The target is a Rieske domain-containing protein from Cytophagales.

Target sequence: MAWHKLFNSSAEAKAAIPLTKAKLFIIDGQRICLAQTAAGFFAVDDECPHLGESLSKGTTNYLNEVVCPWHNYRYNLNNGAECKYRTRSVKTYSIKEEAAGLYIEV

Starting nanobody, numbered sequentially along the chain: QVQLQESGGGLVQPGGSLRLSCAASGFTFSSAPMYWVRQAPEKGLEWVSTIRSSGGTPYYKDSVKGRFTVSRDNAKNTLYLQMNSLKPEDAAQYYCAKEKGPVIFVEGNLAEYFYRGQGTQVTVSS

Co-folded model of the target and the binder:
Amino acid sequence: MAWHKLFNSSAEAKAAIPLTKAKLFIIDGQRICLAQTAAGFFAVDDECPHLGESLSKGTTNYLNEVVCPWHNYRYNLNNGAECKYRTRSVKTYSIKEEAAGLYIEV
Amino acid sequence: QVQLQESGGGLVQPGGSLRLSCAASGFTFSSAPMYWVRQAPEKGLEWVSTIRSSGGTPYYKDSVKGRFTVSRDNAKNTLYLQMNSLKPEDAAQYYCAKEKGPVIFVEGNLAEYFYRGQGTQVTVSS
């Protein structure tokens, strides 16, 4: 587990990943979905547990969930749980926002 | 010093196949995730595929999924890309790539994230 810098400032992060959107990062070869909600930035594995669709192609909502674009499965961004508990949880990653930038622990 | 040399490109008809190879040196290949990226004329560098050093399912850009297969031979320090059912939109200079740092923003300026070789040209035309 190590901290990696994603962006050099909050402004840069918000420009790259607008509110309600998610974008794809590859970190040490792992696909990671970085999403923004009103509560801030969140990171989960990019592979939807249902059938493997890319979560970073989806959107976020006011319930602090990422919504898979294929079958609209919804995953809580704090704990990874699918809204109806039909699938395994998606792995979550710690995010911290500091004066020097936005970071992820992987 | 990271060194990457791609080969295996060429001219094929639509529907054809090519197998690209990449010889790697100057780093511990077996410990590094490896990437294929491509660049069409007057276009930016585009991510194609990723294969992790630790195993697991490789990742692909949607438009090549099911047609391209990335693989690696850690004993030979060699990365491969099997490209089947080639389409005109696949025509590009293909690069074997190694991350400079551990973080890649896929929609970012990919040239900033990767060491890459000279590339090998794939041309698809009737």

All structures and binding outcomes here are computational predictions, and none comes from an experiment.

Introduced together into the starting binder, Y to Q at position 59, P to F at position 102 and I to L at position 104 are a large setback for predicted binding. Originally, Y59 in CDR2 lies against target Q30 and R31, while P102 and I104 in CDR3 form backbone hydrogen bonds with target D28 and I26, respectively. The variant has no reliable pose, and no single mutation can be blamed.

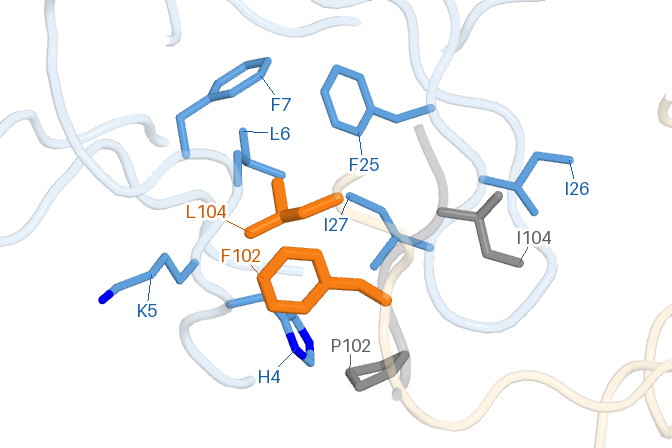
P to F at position 102 and I to L at position 104 are overlaid on the earlier pose near target H4, F25 and I26, with old side chains gray, new ones orange and target residues blue. The close-ups each come from a single predicted structure, whose polar contacts are dashed; only those that persist from model to model count as bonds in the text.

Combining Y to P at position 59, F to Y at position 105 and E to R at position 107 is a large loss for modelled binding. Binder F105 ordinarily nestles among target F7, A16, K23 and F25, and E107 forms a salt bridge with that lysine. Reversing the charge could repel target K23, but the variant cannot be placed with confidence and any of the mutations may contribute.

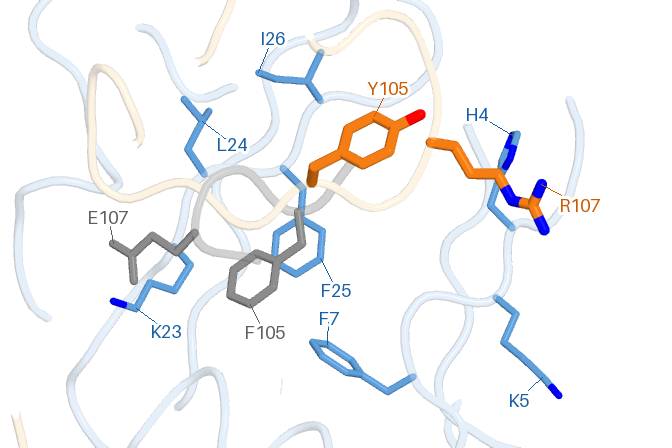
F to Y at position 105 and E to R at position 107 appear with target F7, K23 and F25.

Here's the takeaway for V to M at position 103: predicted binding deteriorates sharply. This CDR3 valine sits against target strand residues H4, F25 and I27. The longer, more flexible methionine may fit that surface poorly, though there is no dependable pose to confirm it.

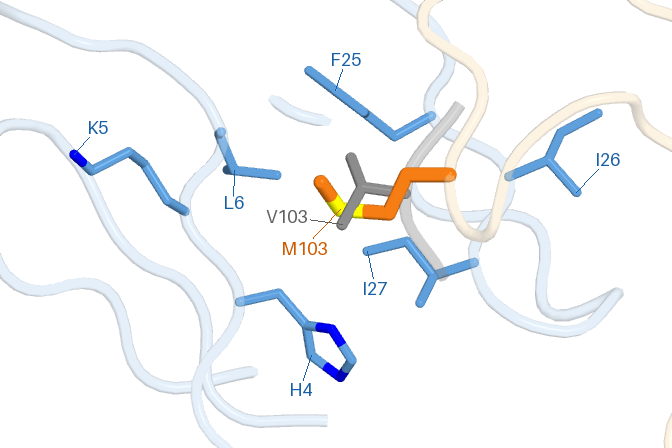
V to M at position 103 is shown with target H4, F25 and I27.

The next variant carries V to W at position 103. Predicted affinity for the target: much worse. Again no convincing complex emerges. Tryptophan is hydrophobic too, so the likely problem is fitting its broad ring into the space valine occupies.

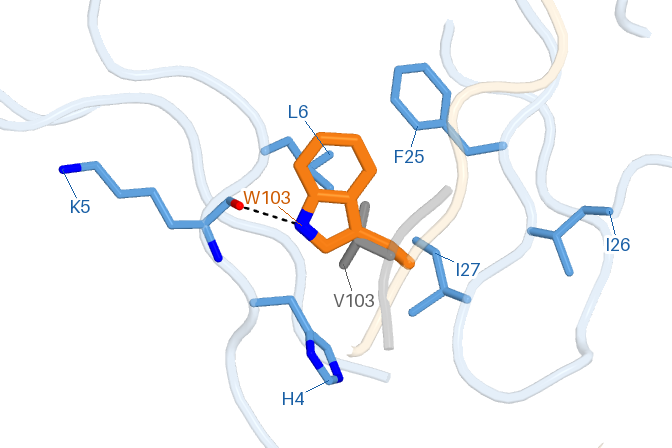
V to W at position 103 is shown with target H4, L6, F25 and I27.

The expected outcome of T to I at position 50, Y to E at position 59 and E to Y at position 99 is a large loss of binding. In the start, binder T50 touches target G29, Y59 hydrogen-bonds to target Q30, and E99 sits near the similarly charged target D28. Any relief of that repulsion fails to rescue the combination, whose pose is too uncertain to interpret.

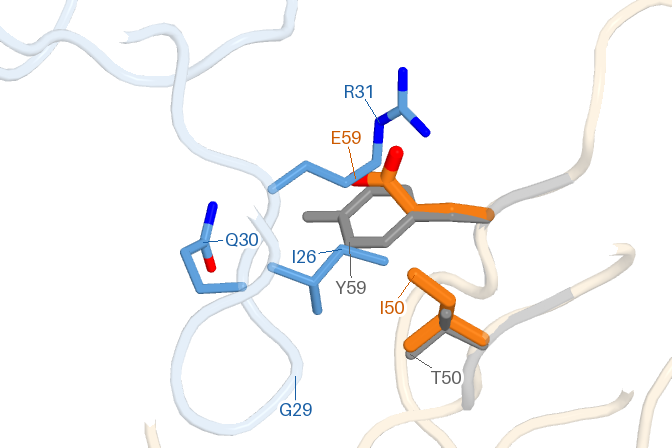
Y to E at position 59 and T to I at position 50 are overlaid on the earlier pose near target I26, G29, Q30 and R31.

Put simply, Y to K at position 35 is predicted to leave the binder sticking about as tightly as before. The CDR1 tyrosine rests on target I26, whereas lysine finds no stable partner. The pose shifts: binder P33 and R52 leave target G29, framework W47 leaves target I26, and R52 approaches the positive target R31. These contacts do not explain the tolerance, and the start remains the running best.

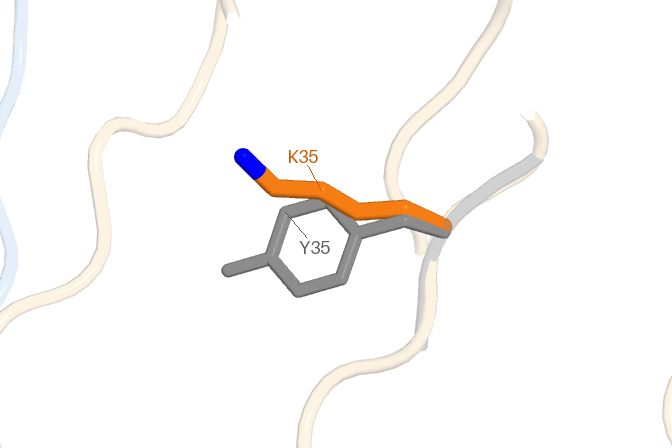
Y to K at position 35 is shown with the old binder overlaid on the new pose.

Introduced into the same binder, Y to L at position 35 is a setback for computed binding. Leucine makes no lasting target contact, and binder P33, W47 and R52 lose the same packing on target G29 and I26. Lost packing may contribute, but cannot be the whole explanation, since lysine gives it up without a penalty.

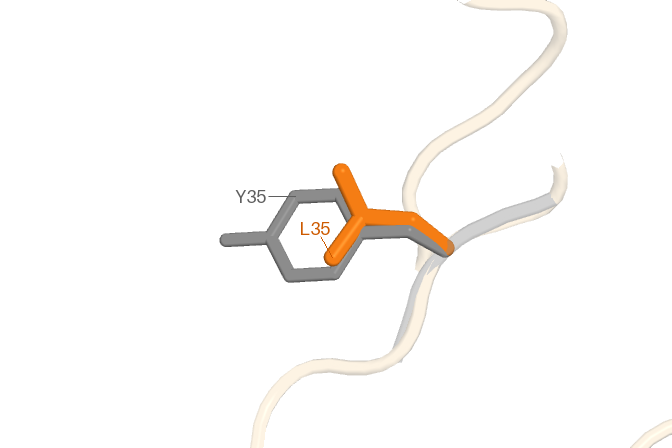
Y to L at position 35 is shown with the old binder overlaid on the new pose.

F to L at position 105 is a gain for predicted binding. Leucine keeps the contact with target F25 but gives up target F7, A16 and K23, and binder E107 stops packing against that lysine. The contacts offer no clear reason for the gain, though an aromatic ring is evidently dispensable here. This variant becomes the running best.

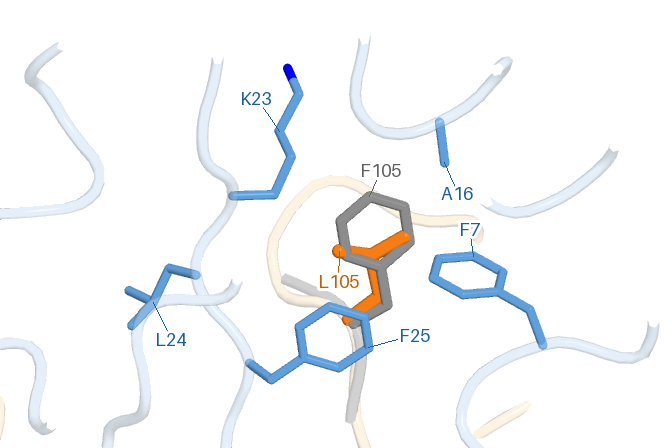
F to L at position 105 appears with target F7, A16, K23 and F25.

The takeaway for Y to R at position 59 is that modelled binding deteriorates greatly. Arginine still touches target R31 and forms a salt bridge with target E47, but loses tyrosine's packing on target Q30. A neutral ring may suit this strand better than a positive charge beside target R31.

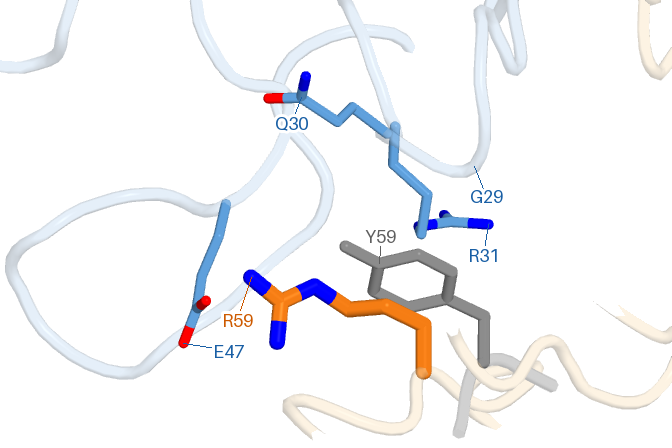
Y to R at position 59 appears with target Q30, R31 and E47.

Next comes V to R at position 106. Computed affinity: much worse. Binder V106 pairs its backbone with target L24 and lays its side chain against target L24 and I26. A long, charged residue probably suits this hydrophobic patch poorly, although the variant yields no trustworthy pose.

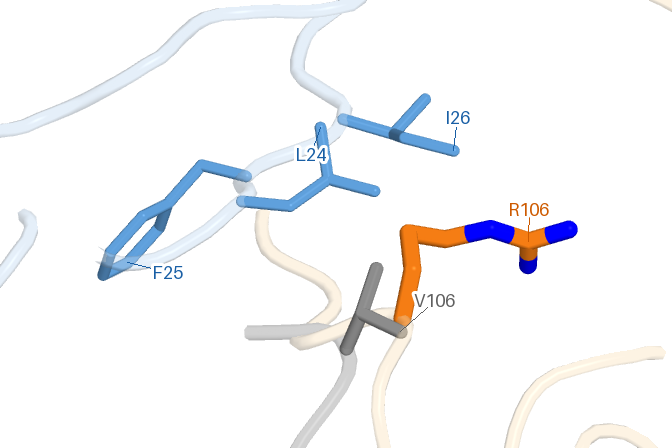
V to R at position 106 is shown with target L24, F25 and I26.

The outcome of P to N at position 33, P to H at position 102 and L to F at position 105 is a large predicted gain in binding. In CDR1, N33 trades proline's contact with target G29 for a hydrogen bond to the backbone of target D28. Binder H102 keeps the contact with target H4 and the backbone bond to D28, adding packing and a further hydrogen bond to that aspartate. Restored F105 recovers its wider contacts and binder E107 again leans on target K23, while binder R52 loses its hydrogen bond to target Q30.

Better polar pairing with the target's D28 loop is a plausible cause, but the individual effects cannot be separated. All three mutations carry forward into the running best.

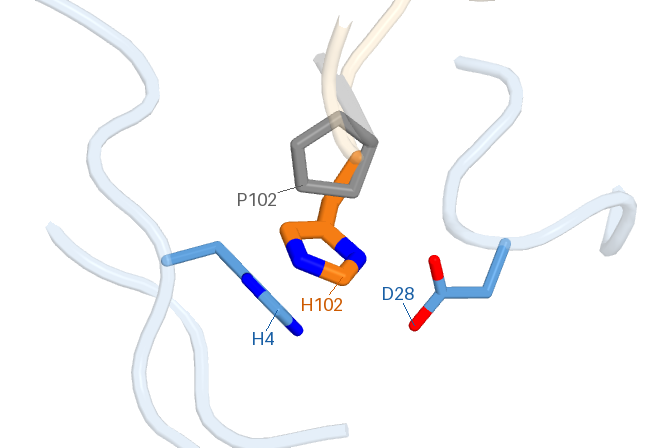
P to H at position 102 is shown with target H4 and D28.

Put simply, Y to W at position 35, Y to V at position 59 and I to F at position 104 are predicted to make the binder stick far less tightly. Binder W35 and F104 keep their predecessors' contacts with target I26, but V59 loses target Q30 and N33 loses its bond to target D28. New packing by binder W47, T50 and R52 does not compensate. Extra bulk around target I26 and removal of binder Y59 are both possible causes.

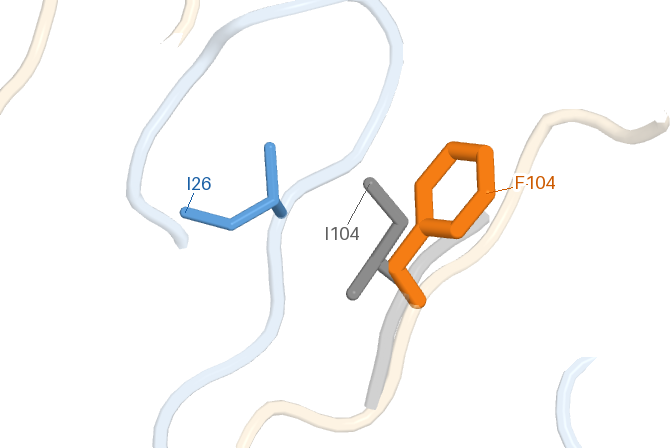
I to F at position 104 appears beside target I26.

Introduced into the running best, E to I at position 99 is a large setback for predicted binding. It removes a negative charge near target D28, but isoleucine finds no consistent partner and binder Y35 loses target I26. The glutamate may help hold CDR3 and its neighbours in place despite the apparent repulsion.

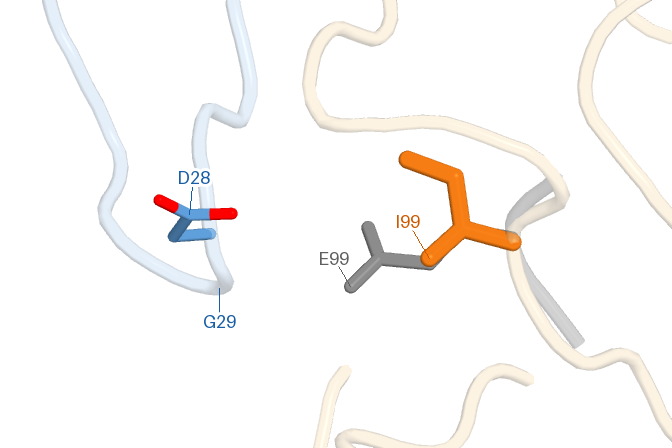
E to I at position 99 appears with target D28 and G29.

Y to L at position 35, now made alongside binder N33 and H102, is a large loss for modelled binding. The position again loses target I26, and a new contact between binder Y59 and target G29 does not make up for it. Leucine is thus unfavorable in both backgrounds.

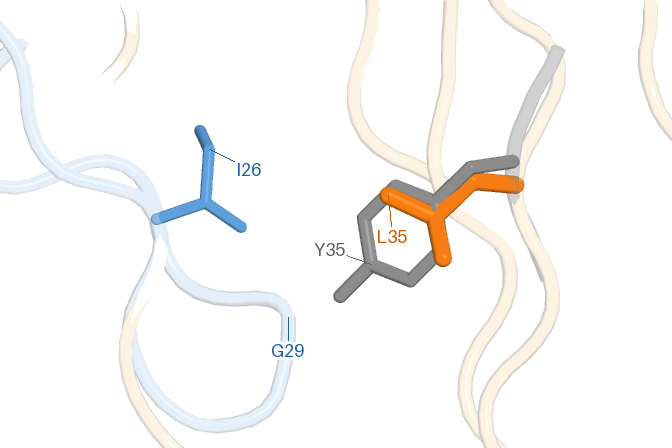
Y to L at position 35 is shown with target I26 and G29.

Here's the takeaway for V to L at position 103: computed binding deteriorates steeply. In the running best, valine touches target H4, L6, F25 and I27. Leucine retains only F25 and I27, and binder W47 loses target I26. Together with methionine and tryptophan, this suggests a site shaped for a small side chain that branches near the backbone.

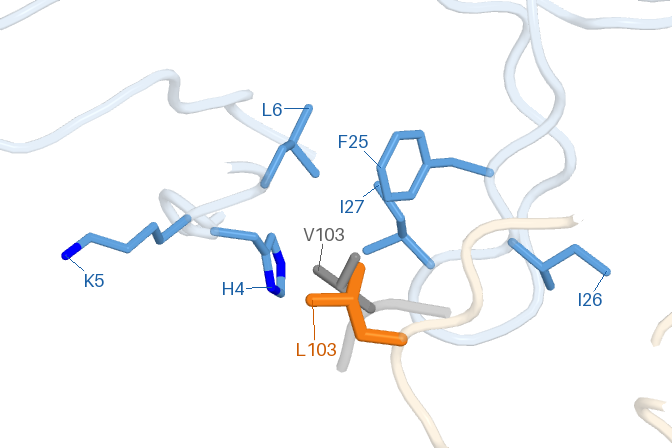
V to L at position 103 appears with target H4, L6, F25 and I27.

The next mutation is Y to F at position 35. Predicted affinity: maintained. The ring still rests on target I26, so the hydroxyl appears unnecessary, and binder framework residue D62 gains packing against target K57. The running best keeps tyrosine.

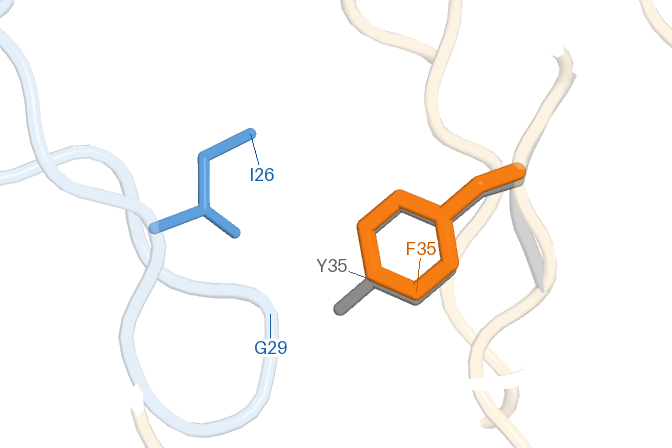
Y to F at position 35 is shown with target I26 and G29.

The outcome of F to V at position 105 is no real change in predicted binding. Valine holds target K23 and F25 but no longer reaches F7 or A16. Binder H102 loses its packing and extra hydrogen bond with target D28, while binder N33 and R52 gain hydrogen bonds to target D28 and Q30, respectively. These and other shifts may offset one another, and the running best keeps phenylalanine.

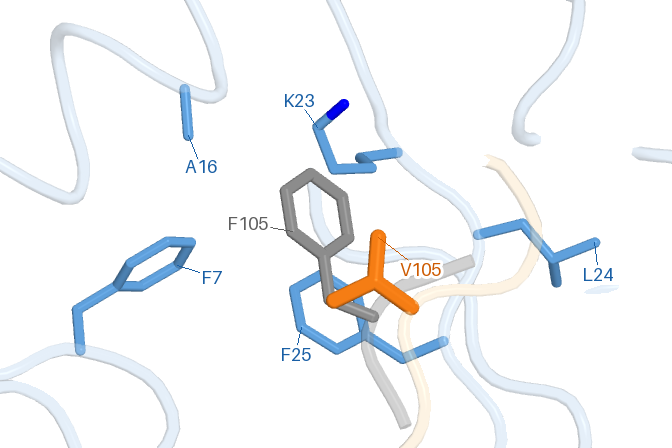
F to V at position 105 appears with target F7, A16, K23 and F25.

Put simply, I to V at position 104 is expected to make the binder stick more tightly. Valine preserves the backbone hydrogen bond with target I26 but no longer packs against it. Binder Y59 gains a hydrogen bond to the backbone of target G29 and D62 settles against target K57, while N33 loses its bond to target D28. The shorter side chain may let the rest of the binder seat better, and it is carried forward.

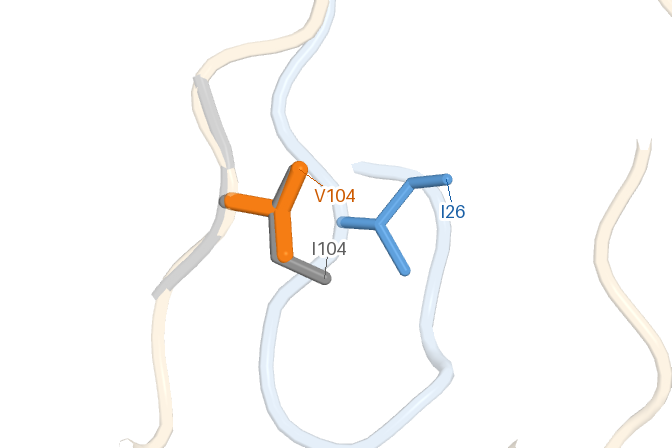
I to V at position 104 appears beside target I26.

The overall best design differs from the start by P to N at position 33, P to H at position 102 and I to V at position 104. Its predicted binding is far better, and its interface is modelled with confidence.

Final sequence: QVQLQESGGGLVQPGGSLRLSCAASGFTFSSANMYWVRQAPEKGLEWVSTIRSSGGTPYYKDSVKGRFTVSRDNAKNTLYLQMNSLKPEDAAQYYCAKEKGHVVFVEGNLAEYFYRGQGTQVTVSS

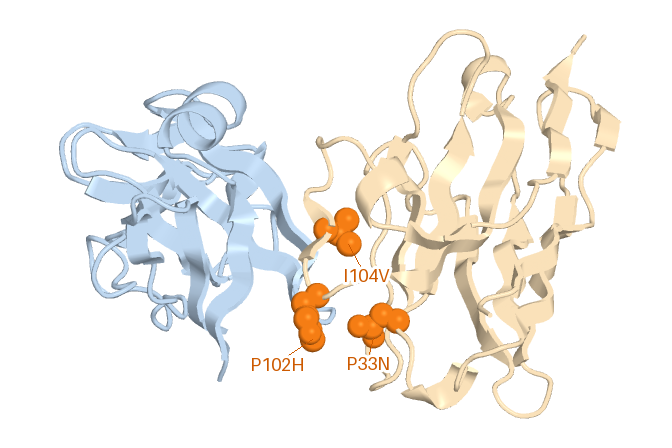
The whole final complex shows the target in pale blue, the binder in pale orange and the side chains that differ from the start as orange spheres.

The predictions favor a binder whose CDR3 pairs along the target's strand and adjoining loop, with backbone hydrogen bonds from positions 102, 104 and 106 to target D28, I26 and L24. They favor compact valines at 103, 104 and 106. Avoid larger side chains at 103, even leucine, and arginine at 106. Histidine at 102 offers target D28 a polar partner, though its benefit is seen only in combination with N33 and restored F105. Position 105 is more permissive, accepting phenylalanine, leucine or valine against target F25.

Around that core, the predictions favor tyrosine at binder position 59 beside target R31, and tyrosine or phenylalanine at 35 against target I26, where leucine is costly and lysine is tolerated with a shifted pose. The salt bridges from binder E107 to target K23 and from binder D62 to target K57 persist, although neither is tested alone. Binder E99 is best retained: swapping it for isoleucine removes an apparent charge conflict but greatly weakens predicted binding.